Target, ribosome-binding factor A from Bacteroidota: MESRRQQKVASLLKDSMATYFMKKHGDFLGNRVLVSILSVSVTPDMGFARFYVSFLPDKEKQAMVDALNANVRKIRADIAKDLRHALRVIPVIEFYLDDSIAHASHMEELFKKLREEGEL

Starting binder, a nanobody (VHH): DVQLVESGGGLVQAGGSLGLSCAASGTISNYLMVGWYRQAPGKQREMVATSIEGRPPIYADSAKGRFTISRDNAKNTVYLQMNSLKPEDTAVYYCNYLTLYSIVLLLFYWGQGTQVTVSS

This is the structural model for those sequences.
């Protein structure tokens, strides 16, 4: 059960990360990979913020999450600039794979739709 | 900042009906998929019903024929009508919105959940 403050920090980080990826996604992952941010959690001591992500196609999923973590110091530094007025200390950021829903039928139907419409 | 608020949960006897709603507030744009998940104590969160723009609704096998998802885009609200409820439907029900933030990024948004308890 996360505290109110943990939830607020997670929300701020998620929003900032989404904006960052919109601008910088090609630097880390290439144009043909769709990333999902499923959730963000912050540890009770506010030391870590854990981003749970999945990828499509997922063939190279471990390499892709490793690429995000290899660049995480830069990502955190850039996010810290965005959040300096809202947070005094930015948690250490970590990326984890979460493919618990990546192959679910409803996600496959969504991906089929996106391909048919030329969004992927 | 996006906030999802579920309502309509409660205690109901087996065979009864219950309607859930989920209102989105804050800035959310270009959402592709809305749905309902549930989580019983000690179990993983599972999809119950999903509405994908331009596609027929998708239901878990346990929900087919009993549950109906619908949405009111003008009110930014998604609904789950649950009929013929069984004790095994007891869970916290979460709404979920999924947006295509960019051509390479999906964001999942989750509500705080509403408790549904079905007594025998």
């Amino acid at each position: 059960m996360e505290s109110r403050r943990q939830q607020k920090v997670a929300s701020l980080l998620k929003d900032s990360m989404a904006t960052y990826f919109m601008k910088k996604h090609g630097d880390f992952l290439g144009n043909r990979v769709l990333v999902s941010i499923l959730s963000v959690s912050v540890t009770p001591d506010m030391g870590f913020a854990r981003f749970y992500v999945s990828f499509l196609p997922d063939k190279e999923k471990q390499a892709m999450v490793d690429a995000l973590n290899a660049n995480v110091r830069k990502i955190r530094a850039d996010i810290a600039k965005d959040l300096r007025h809202a947070l005094r200390v930015i948690p250490v950021i970590e990326f984890y794979l979460d493919d618990s829903i990546a192959h679910a039928s409803h996600m496959e139907e969504l991906f089929k739709k996106l391909r048919e419409e030329g969004e992927l | 900042d996006v906030q999802l608020v579920e309502s309509g949960g409660g205690l109901v006897q087996a065979g009864g009906s219950l309607g859930l709603s989920c209102a989105a507030s804050g800035t959310i744009s270009n959402y592709l998929m809305v749905g309902w998940y549930r989580q019983a104590p000690g179990k993983q969160r599972e999809m119950v019903a999903t509405s994908i723009e331009g596609r027929p609704p998708i239901y878990a096998d346990s929900a087919k024929g009993r549950f109906t998802i619908s949405r009111d885009n003008a009110k930014n609200t998604v609904y789950l009508q649950m009929n013929s409820l069984k004790p095994e439907d007891t869970a916290v029900y979460y709404c979920n919105y999924l947006t295509l933030y960019s051509i390479v990024l999906l964001l999942f948004y989750w509500g705080q959940g509403t408790q549904v308890t079905v007594s025998s």

The site spans the target's helical surface around Lys14 to His25, a strand from Leu34 to Leu38, and a helix and tail from about Ile101 to Leu120. Numbering is sequential along each chain, not by an antibody scheme. Every structure and outcome here comes from computer prediction, with nothing measured in the lab. Each round mutates the template, the best binder so far, and is compared with it.

## Round 1

Q: What do Glu53→Trp and Ile58→Lys in CDR2, with Tyr109→Asp in CDR3, do to the starting binder?

A: They are predicted to impair binding greatly, and no reliable complex emerges. Ile58 lies against target His106 and Glu109, while Glu53 and Tyr109 only graze target Lys113 and Lys14, respectively. No single mutation can be blamed, and the template stays.

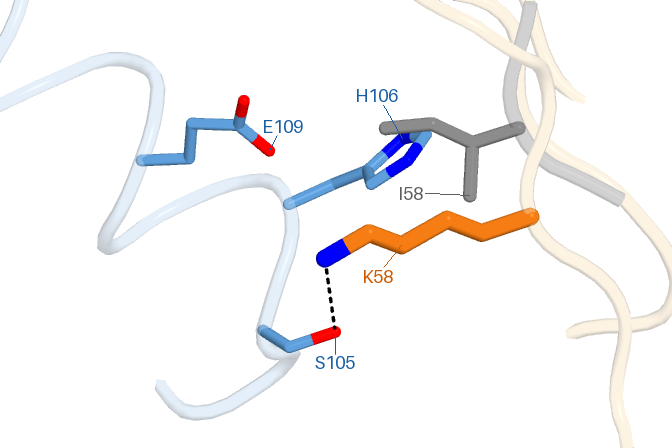
Ile58→Lys near target Ser105, His106 and Glu109, with the old side chain gray, the new one orange and target residues blue. The close-ups each come from a single predicted structure, whose polar contacts are dashed; the discussion ignores those that don't recur across predictions.

## Round 2

Q: How does Ile58→Tyr fare alone?

A: It gives a far poorer predicted binder and is dropped. A larger ring replaces the branched chain beside target His106 and Glu109, but the modelled complex is too uncertain to show why that hurts here.

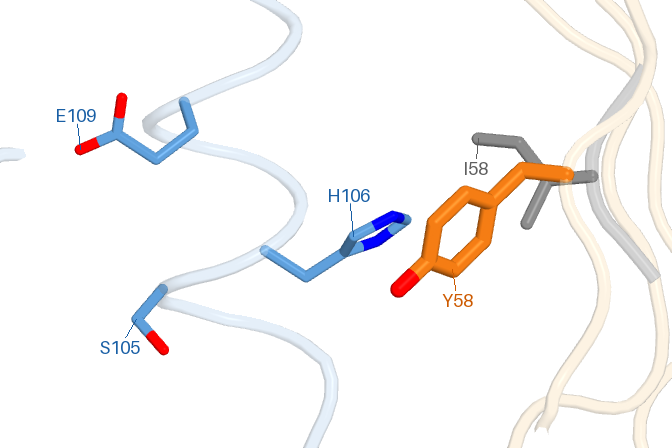
Ile58→Tyr near target Ser105, His106 and Glu109.

## Round 3

Q: What follows from Met33→Asn in CDR1, with Leu98→Asn and Leu106→Val in CDR3?

A: The set is predicted to impair binding severely and is discarded. Met33 and Leu98 cover target Met107 and Leu110, and Leu106 rests on the target's strand. Polar asparagines plausibly suit that greasy helix face badly, though no dependable structure confirms it.

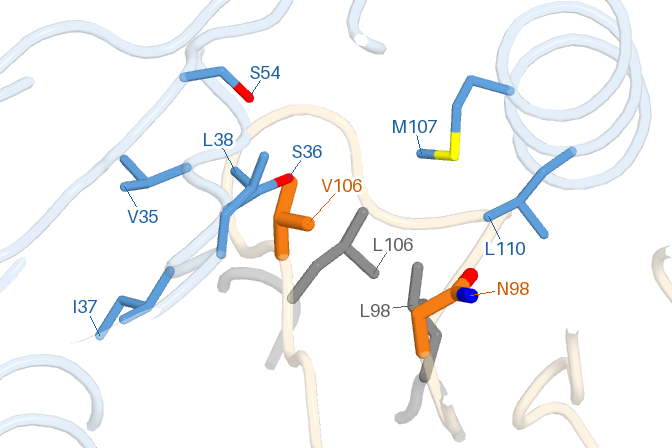
Leu106→Val and Leu98→Asn laid onto the template's pose, near target Val35 to Leu38, Met107 and Leu110.

## Round 4

Q: What does Leu105→Val in CDR3 do?

A: Predicted binding is about the same, so the template stands. Valine keeps leucine's contacts with target Ala18, Phe21 and Val35 but no longer reaches Ile37, and binder Tyr101 loses target Met22. This hydrophobic patch seems to tolerate a shorter side chain.

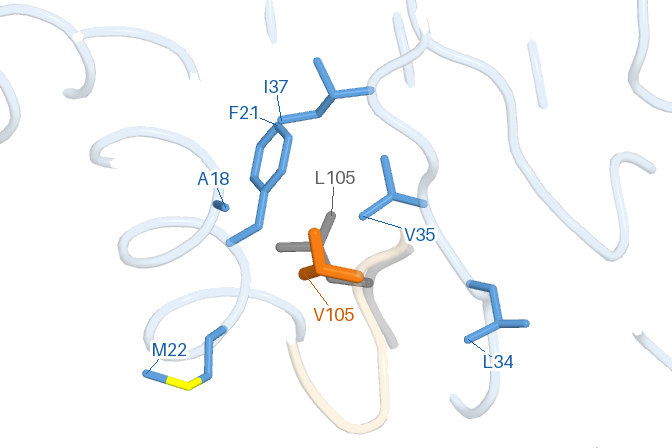
Leu105→Val near target Ala18, Phe21, Val35 and Ile37.

## Round 5

Q: How do Ile52→Tyr in CDR2, Leu105→Ile and Phe108→Glu in CDR3 fare together?

A: They make a much poorer predicted binder, with no trustworthy placement, and are dropped. Ile52 touches target Glu109, Leu110 and Lys113, and Phe108 nestles among target Ser36, Leu38, Ile101 and Met107. Burying a charge in that largely nonpolar pocket is probably costly, but it is not tested alone.

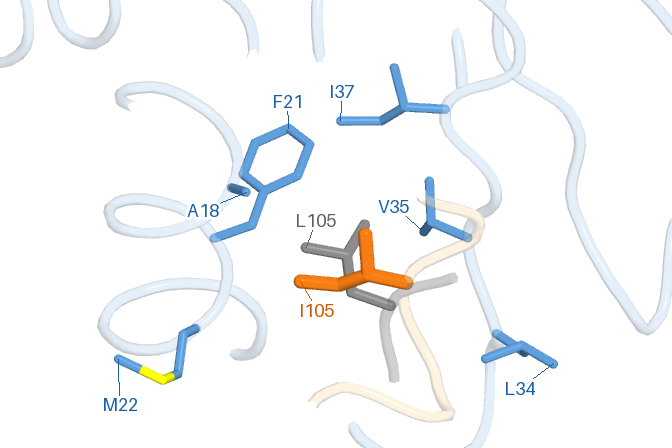
Leu105→Ile laid onto the template's pose, near target Ala18, Phe21, Val35 and Ile37.

## Round 6

Q: What about Leu105→Ile by itself?

A: It leaves predicted binding essentially unchanged and is not adopted. Isoleucine retains target Phe21 while losing Ala18, Val35 and Ile37. This tolerance suggests that round 5's loss involves its other mutations.

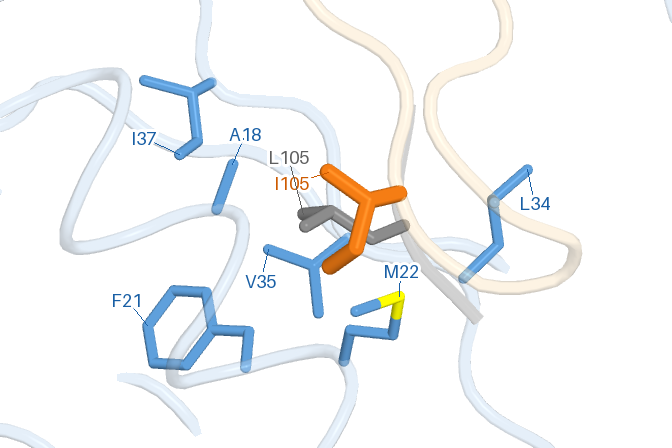
Leu105→Ile near target Ala18, Phe21, Val35 and Ile37.

## Round 7

Q: What happens with Val104→Phe, Leu105→Arg and Phe108→Pro, all in CDR3?

A: The variant is a far poorer predicted binder and is set aside. In the template, the backbones of Val104 and Phe108 hydrogen-bond to target Val35 and Ile37, respectively. Proline cannot donate such a bond, and arginine brings charge to a hydrophobic patch. Either could matter, as could phenylalanine's bulk, but the complex is too uncertain to tell.

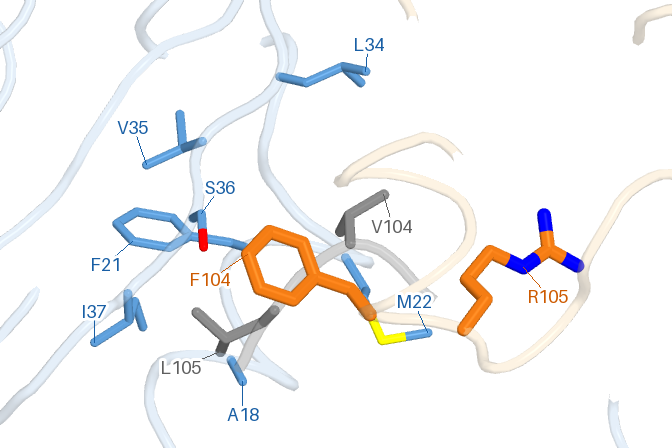
Val104→Phe and Leu105→Arg near target Phe21, Met22 and Leu34 to Ile37.

## Round 8

Q: How does the binder respond to Glu53→Phe, Ile58→Leu and Phe108→Tyr?

A: Together they are predicted to impair binding sharply, so none is kept. The CDR2 mutations alter side chains facing the target's helix, and tyrosine adds a hydroxyl near target Leu38, Ile101 and Met107. Without a credible complex, the cause stays open.

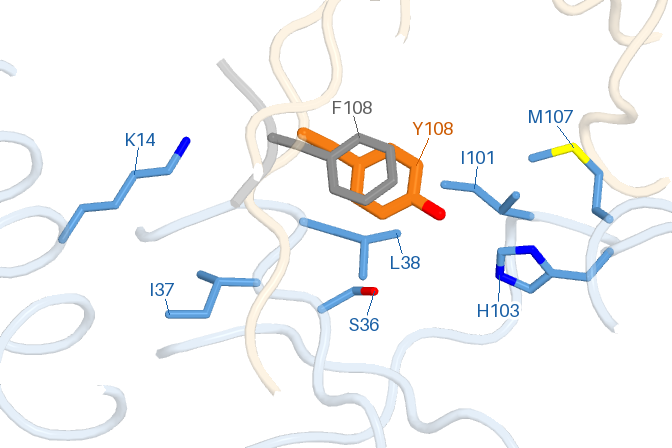
Phe108→Tyr near target Ser36, Leu38, Ile101 and Met107.

## Round 9

Q: What is the effect of Phe108→Ile alone?

A: It yields a much poorer predicted binder, and the template remains. No reliable structure results, but isoleucine is still hydrophobic, so the pocket between the target's strand and Met107 appears to need a larger or flatter side chain.

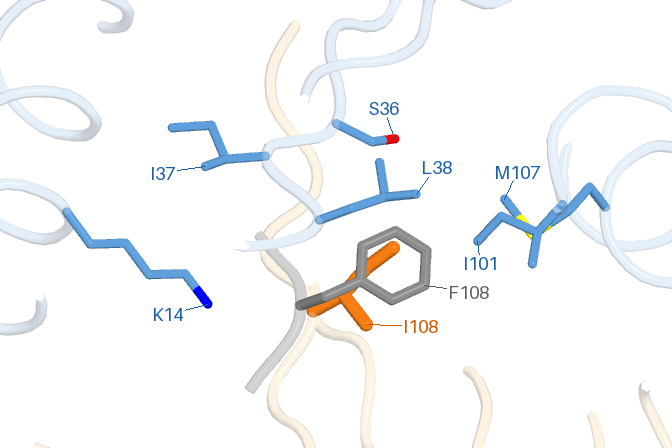
Phe108→Ile near target Ser36, Leu38, Ile101 and Met107.

## Round 10

Q: What comes of Thr50→Asn in CDR2, with Leu98→Phe and Tyr101→Leu in CDR3?

A: This trio is predicted to impair binding heavily and is dropped. Thr50 touches target His106, Leu98 meets target Met107 and Leu110, and Tyr101 lies over target Ala18 and Met22 while hydrogen-bonding to Thr19. Leucine's side chain cannot make that bond, though the uncertain model singles out no cause.

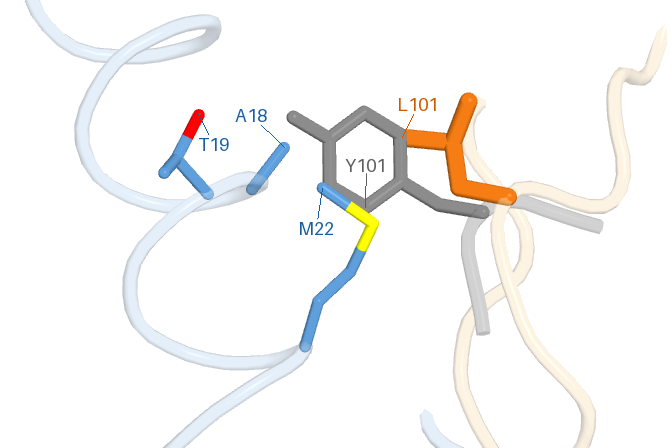
Tyr101→Leu near target Ala18, Thr19 and Met22.

## Round 11

Q: How do Met33→Arg, Val104→Gly and Phe108→Trp play out?

A: Predicted binding stays about level, and the template is retained. Tryptophan keeps phenylalanine's contacts, reaches target Ala102 and hydrogen-bonds to Ser36. Glycine gives up target His25 but adds a backbone bond to Glu119. Arginine hydrogen-bonds to target His106 in place of methionine's packing against His106, Met107 and Leu110, and binder Thr50 and Ile52 lose helix contacts. Gains and losses may cancel.

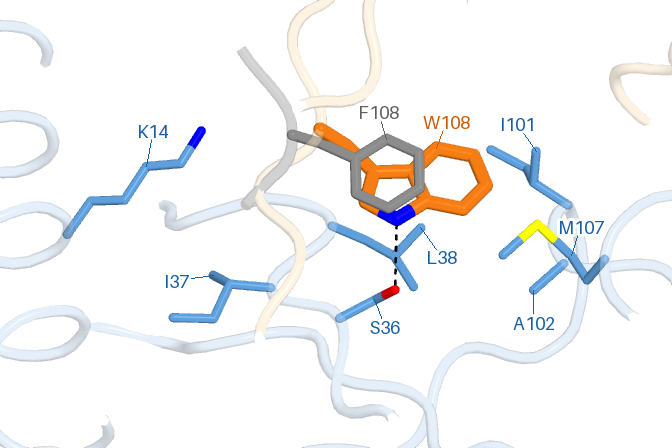
Phe108→Trp near target Ser36, Leu38, Ile101, Ala102 and Met107.

## Round 12

Q: What results from Ile58→Leu, Phe108→His and Tyr109→Trp?

A: The result is a far poorer predicted binder, which is discarded. Histidine is smaller and more polar than phenylalanine and may fill the pocket by target Leu38 and Met107 poorly. With two other mutations and no dependable complex, that remains a guess.

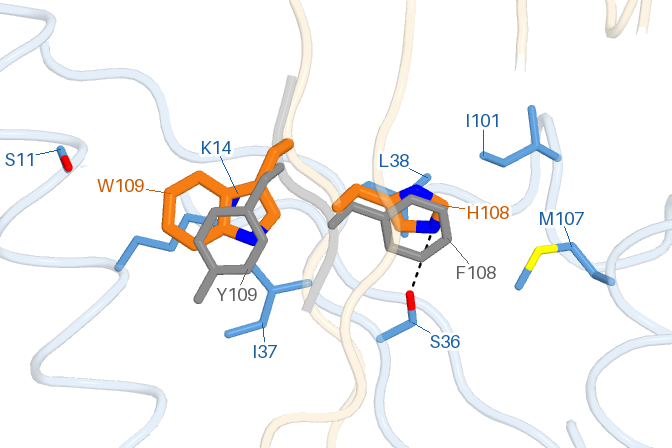
Phe108→His and Tyr109→Trp near target Lys14, Leu38, Ile101 and Met107.

## Round 13

Q: What do Leu98→Arg, Leu106→Val and Leu107→Pro do?

A: They are predicted to impair binding badly and are not kept. In the template, Leu106 pairs its backbone with target Val35 and Ile37, and Leu107 touches target Ala18 and Ile37. Proline could distort the pairing, and arginine puts charge beside target Met107 and Leu110, but no convincing structure is available to check either idea.

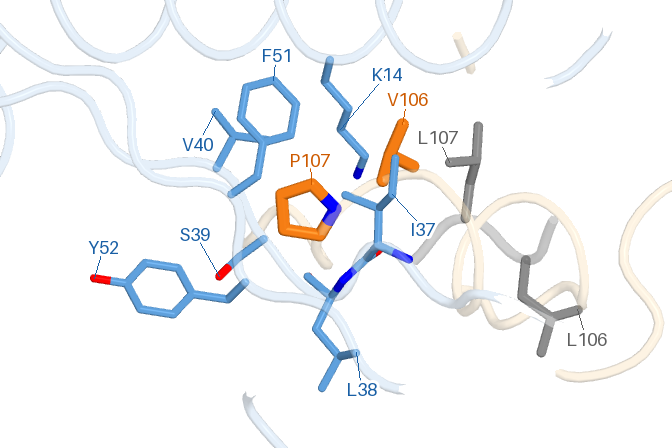
Leu106→Val and Leu107→Pro laid onto the template's pose, near target Lys14, Ile37 and Leu38.

## Round 14

Q: How does Leu98→Met fare on its own?

A: It is a much poorer predicted binder, with no reliable placement, so leucine stays. Methionine is also hydrophobic, and the contacts with target Met107 and Leu110 do not explain so large a loss.

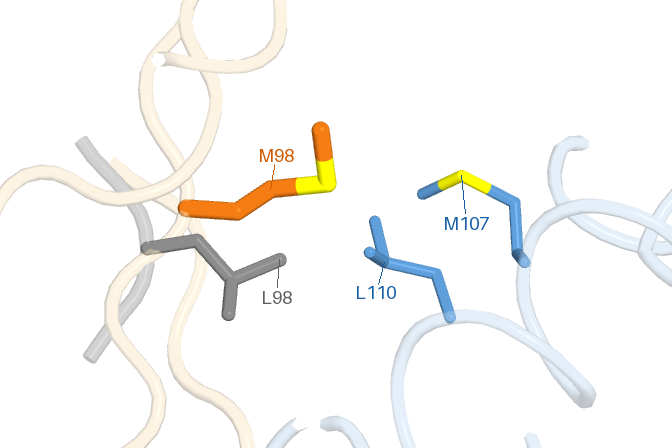
Leu98→Met near target Met107 and Leu110.

## Round 15

Q: What does Leu106→Thr change?

A: It is predicted to impair binding and is dropped. Threonine keeps the backbone pairing and the contact with target Leu34, and hydrogen-bonds to Ser36. However, it loses packing against target Ser36 and Phe111, and binder Leu98 loses target Leu110. The new bond apparently does not repay the lost nonpolar contact.

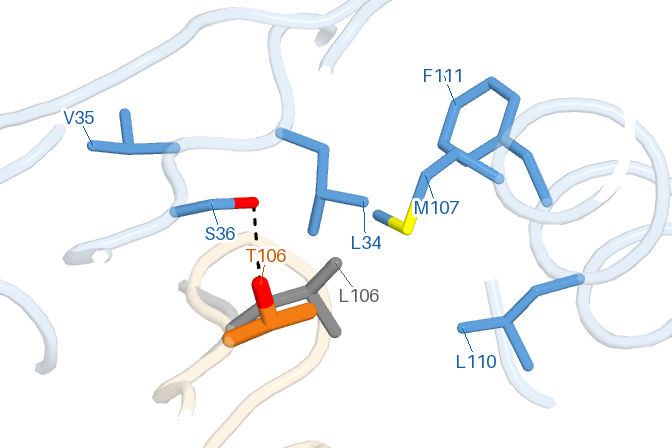
Leu106→Thr near target Leu34, Ser36, Leu110 and Phe111.

## Round 16

Q: What is the effect of Ile103→Pro in CDR3?

A: It is predicted to improve binding, and the variant becomes the template. Isoleucine only brushes target Leu34, Glu119 and Leu120, and proline brushes just the leucines, so contacts do not explain the gain. Proline may steady the loop just before its paired stretch.

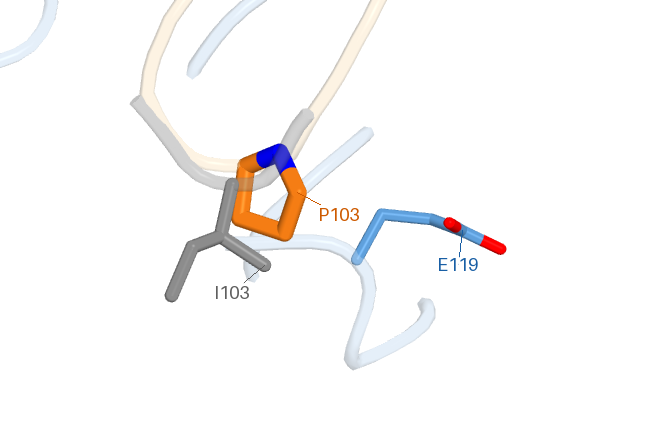
Ile103→Pro near target Glu119.

## Round 17

Q: How do Ile58→Tyr, Val104→Gly and Phe108→Trp fare on this template?

A: They make a better predicted binder, and all are carried forward. Tyr58 keeps target His106, loses Glu109 and hydrogen-bonds to Ser105. Gly104 again trades target His25 for a backbone bond to Glu119, and Trp108 adds a hydrogen bond to target Ser36 and packing against Ile37 and Ile101. Binder Leu100 and Pro103 gain contacts toward the target's tail, while Met33, Tyr37 and Ile52 shed some on its helix.

No mutation earns the credit alone. Ile58→Tyr was strongly unfavorable in round 2, so its effect seems to depend on the surrounding sequence.

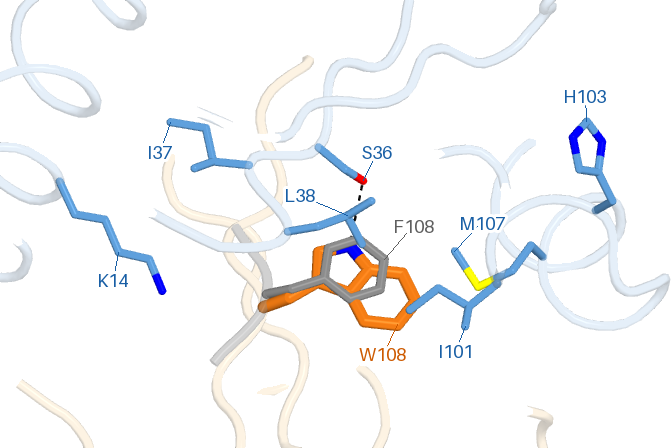
Phe108→Trp near target Ser36, Ile37, Leu38, Ile101 and Met107.

## Round 18

Q: What follows from Arg55→Tyr in CDR2, with Leu98→Val and Leu105→Val?

A: The combination is predicted to improve binding and becomes the template. Tyr55 replaces a salt bridge to target Glu109 with packing against Glu109 and Lys113. Val98 loses target Met107 and has no lasting contact, while Val105 again gives up target Ile37.

Binder Met33 and Ile52 regain target Leu110, and Tyr58 loses its bond to target Ser105 but touches Glu109. Binder Asp1 also no longer sits near the like-charged target Asp15. Closer packing along the helix may explain the gain, but no mutation is isolated.

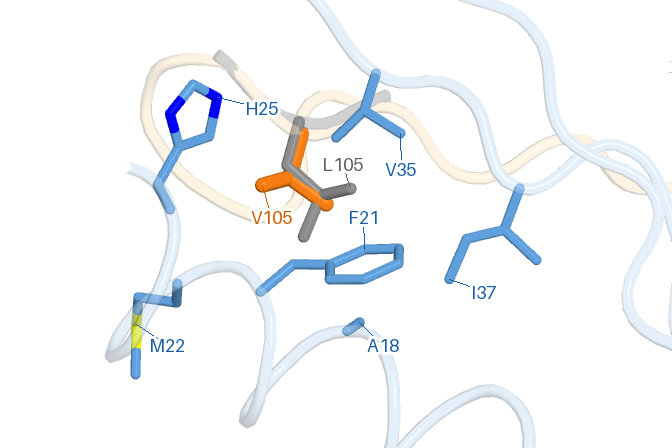
Leu105→Val near target Ala18, Phe21, Val35 and Ile37.

## Round 19

Q: What does Ser102→Ala in CDR3 do?

A: It makes little difference to predicted binding, and serine stays. Both side chains touch target Met22, so the hydroxyl seems dispensable, although binder Pro103 loses its contact with target Leu120.

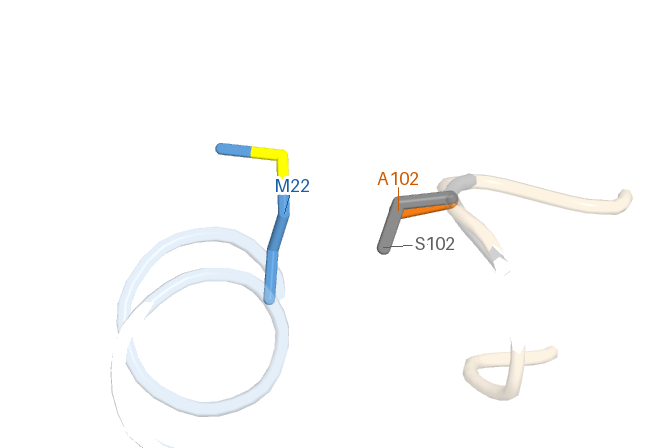
Ser102→Ala near target Met22.

## The design and its target

The best design overall comes from round 18: DVQLVESGGGLVQAGGSLGLSCAASGTISNYLMVGWYRQAPGKQREMVATSIEGYPPYYADSAKGRFTISRDNAKNTVYLQMNSLKPEDTAVYYCNYVTLYSPGVLLWYWGQGTQVTVSS

It carries Arg55→Tyr, Ile58→Tyr, Leu98→Val, Ile103→Pro, Val104→Gly, Leu105→Val and Phe108→Trp. It is a far better predicted binder than the start, with a confidently modelled interface.

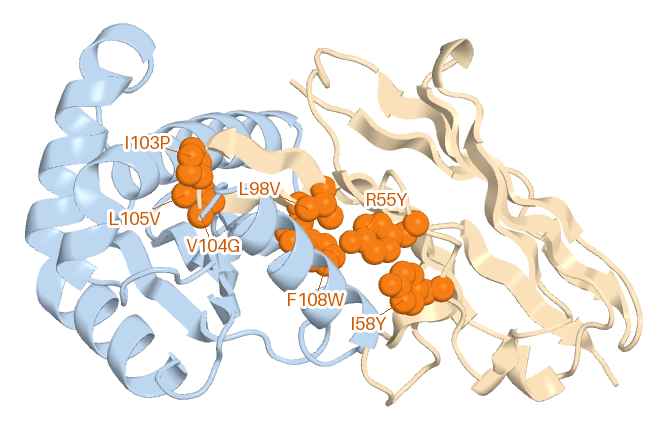
The final complex, with the target pale blue, the binder pale orange and side chains that differ from the start as orange spheres.

The predictions favor a CDR3 whose backbone, from 104 to 108, pairs with target Val35 and Ile37. They favor phenylalanine or tryptophan at binder position 108, between target Leu38, Ile101 and Met107, along with leucine at 106 and an aliphatic side chain at 105 facing target Phe21. Proline at 103 helps, glycine at 104 fits within an improved combination, and Tyr101 holds on to target Ala18, Thr19 and Met22.

Along the target's helix from His106 to Leu114, the favored design presents hydrophobic and aromatic side chains: Leu32, Met33, Ile52, Tyr55 and Tyr58, the tyrosines supported only in combination.

The clearest substitutions to avoid are isoleucine at 108, threonine at 106 and methionine at 98, each unfavorable alone in the starting binder, as is tyrosine at 58 without accompanying changes. The predictions also disfavor charge at 98, 105 or 108 and proline at 107 or 108, though that evidence comes only from grouped mutations.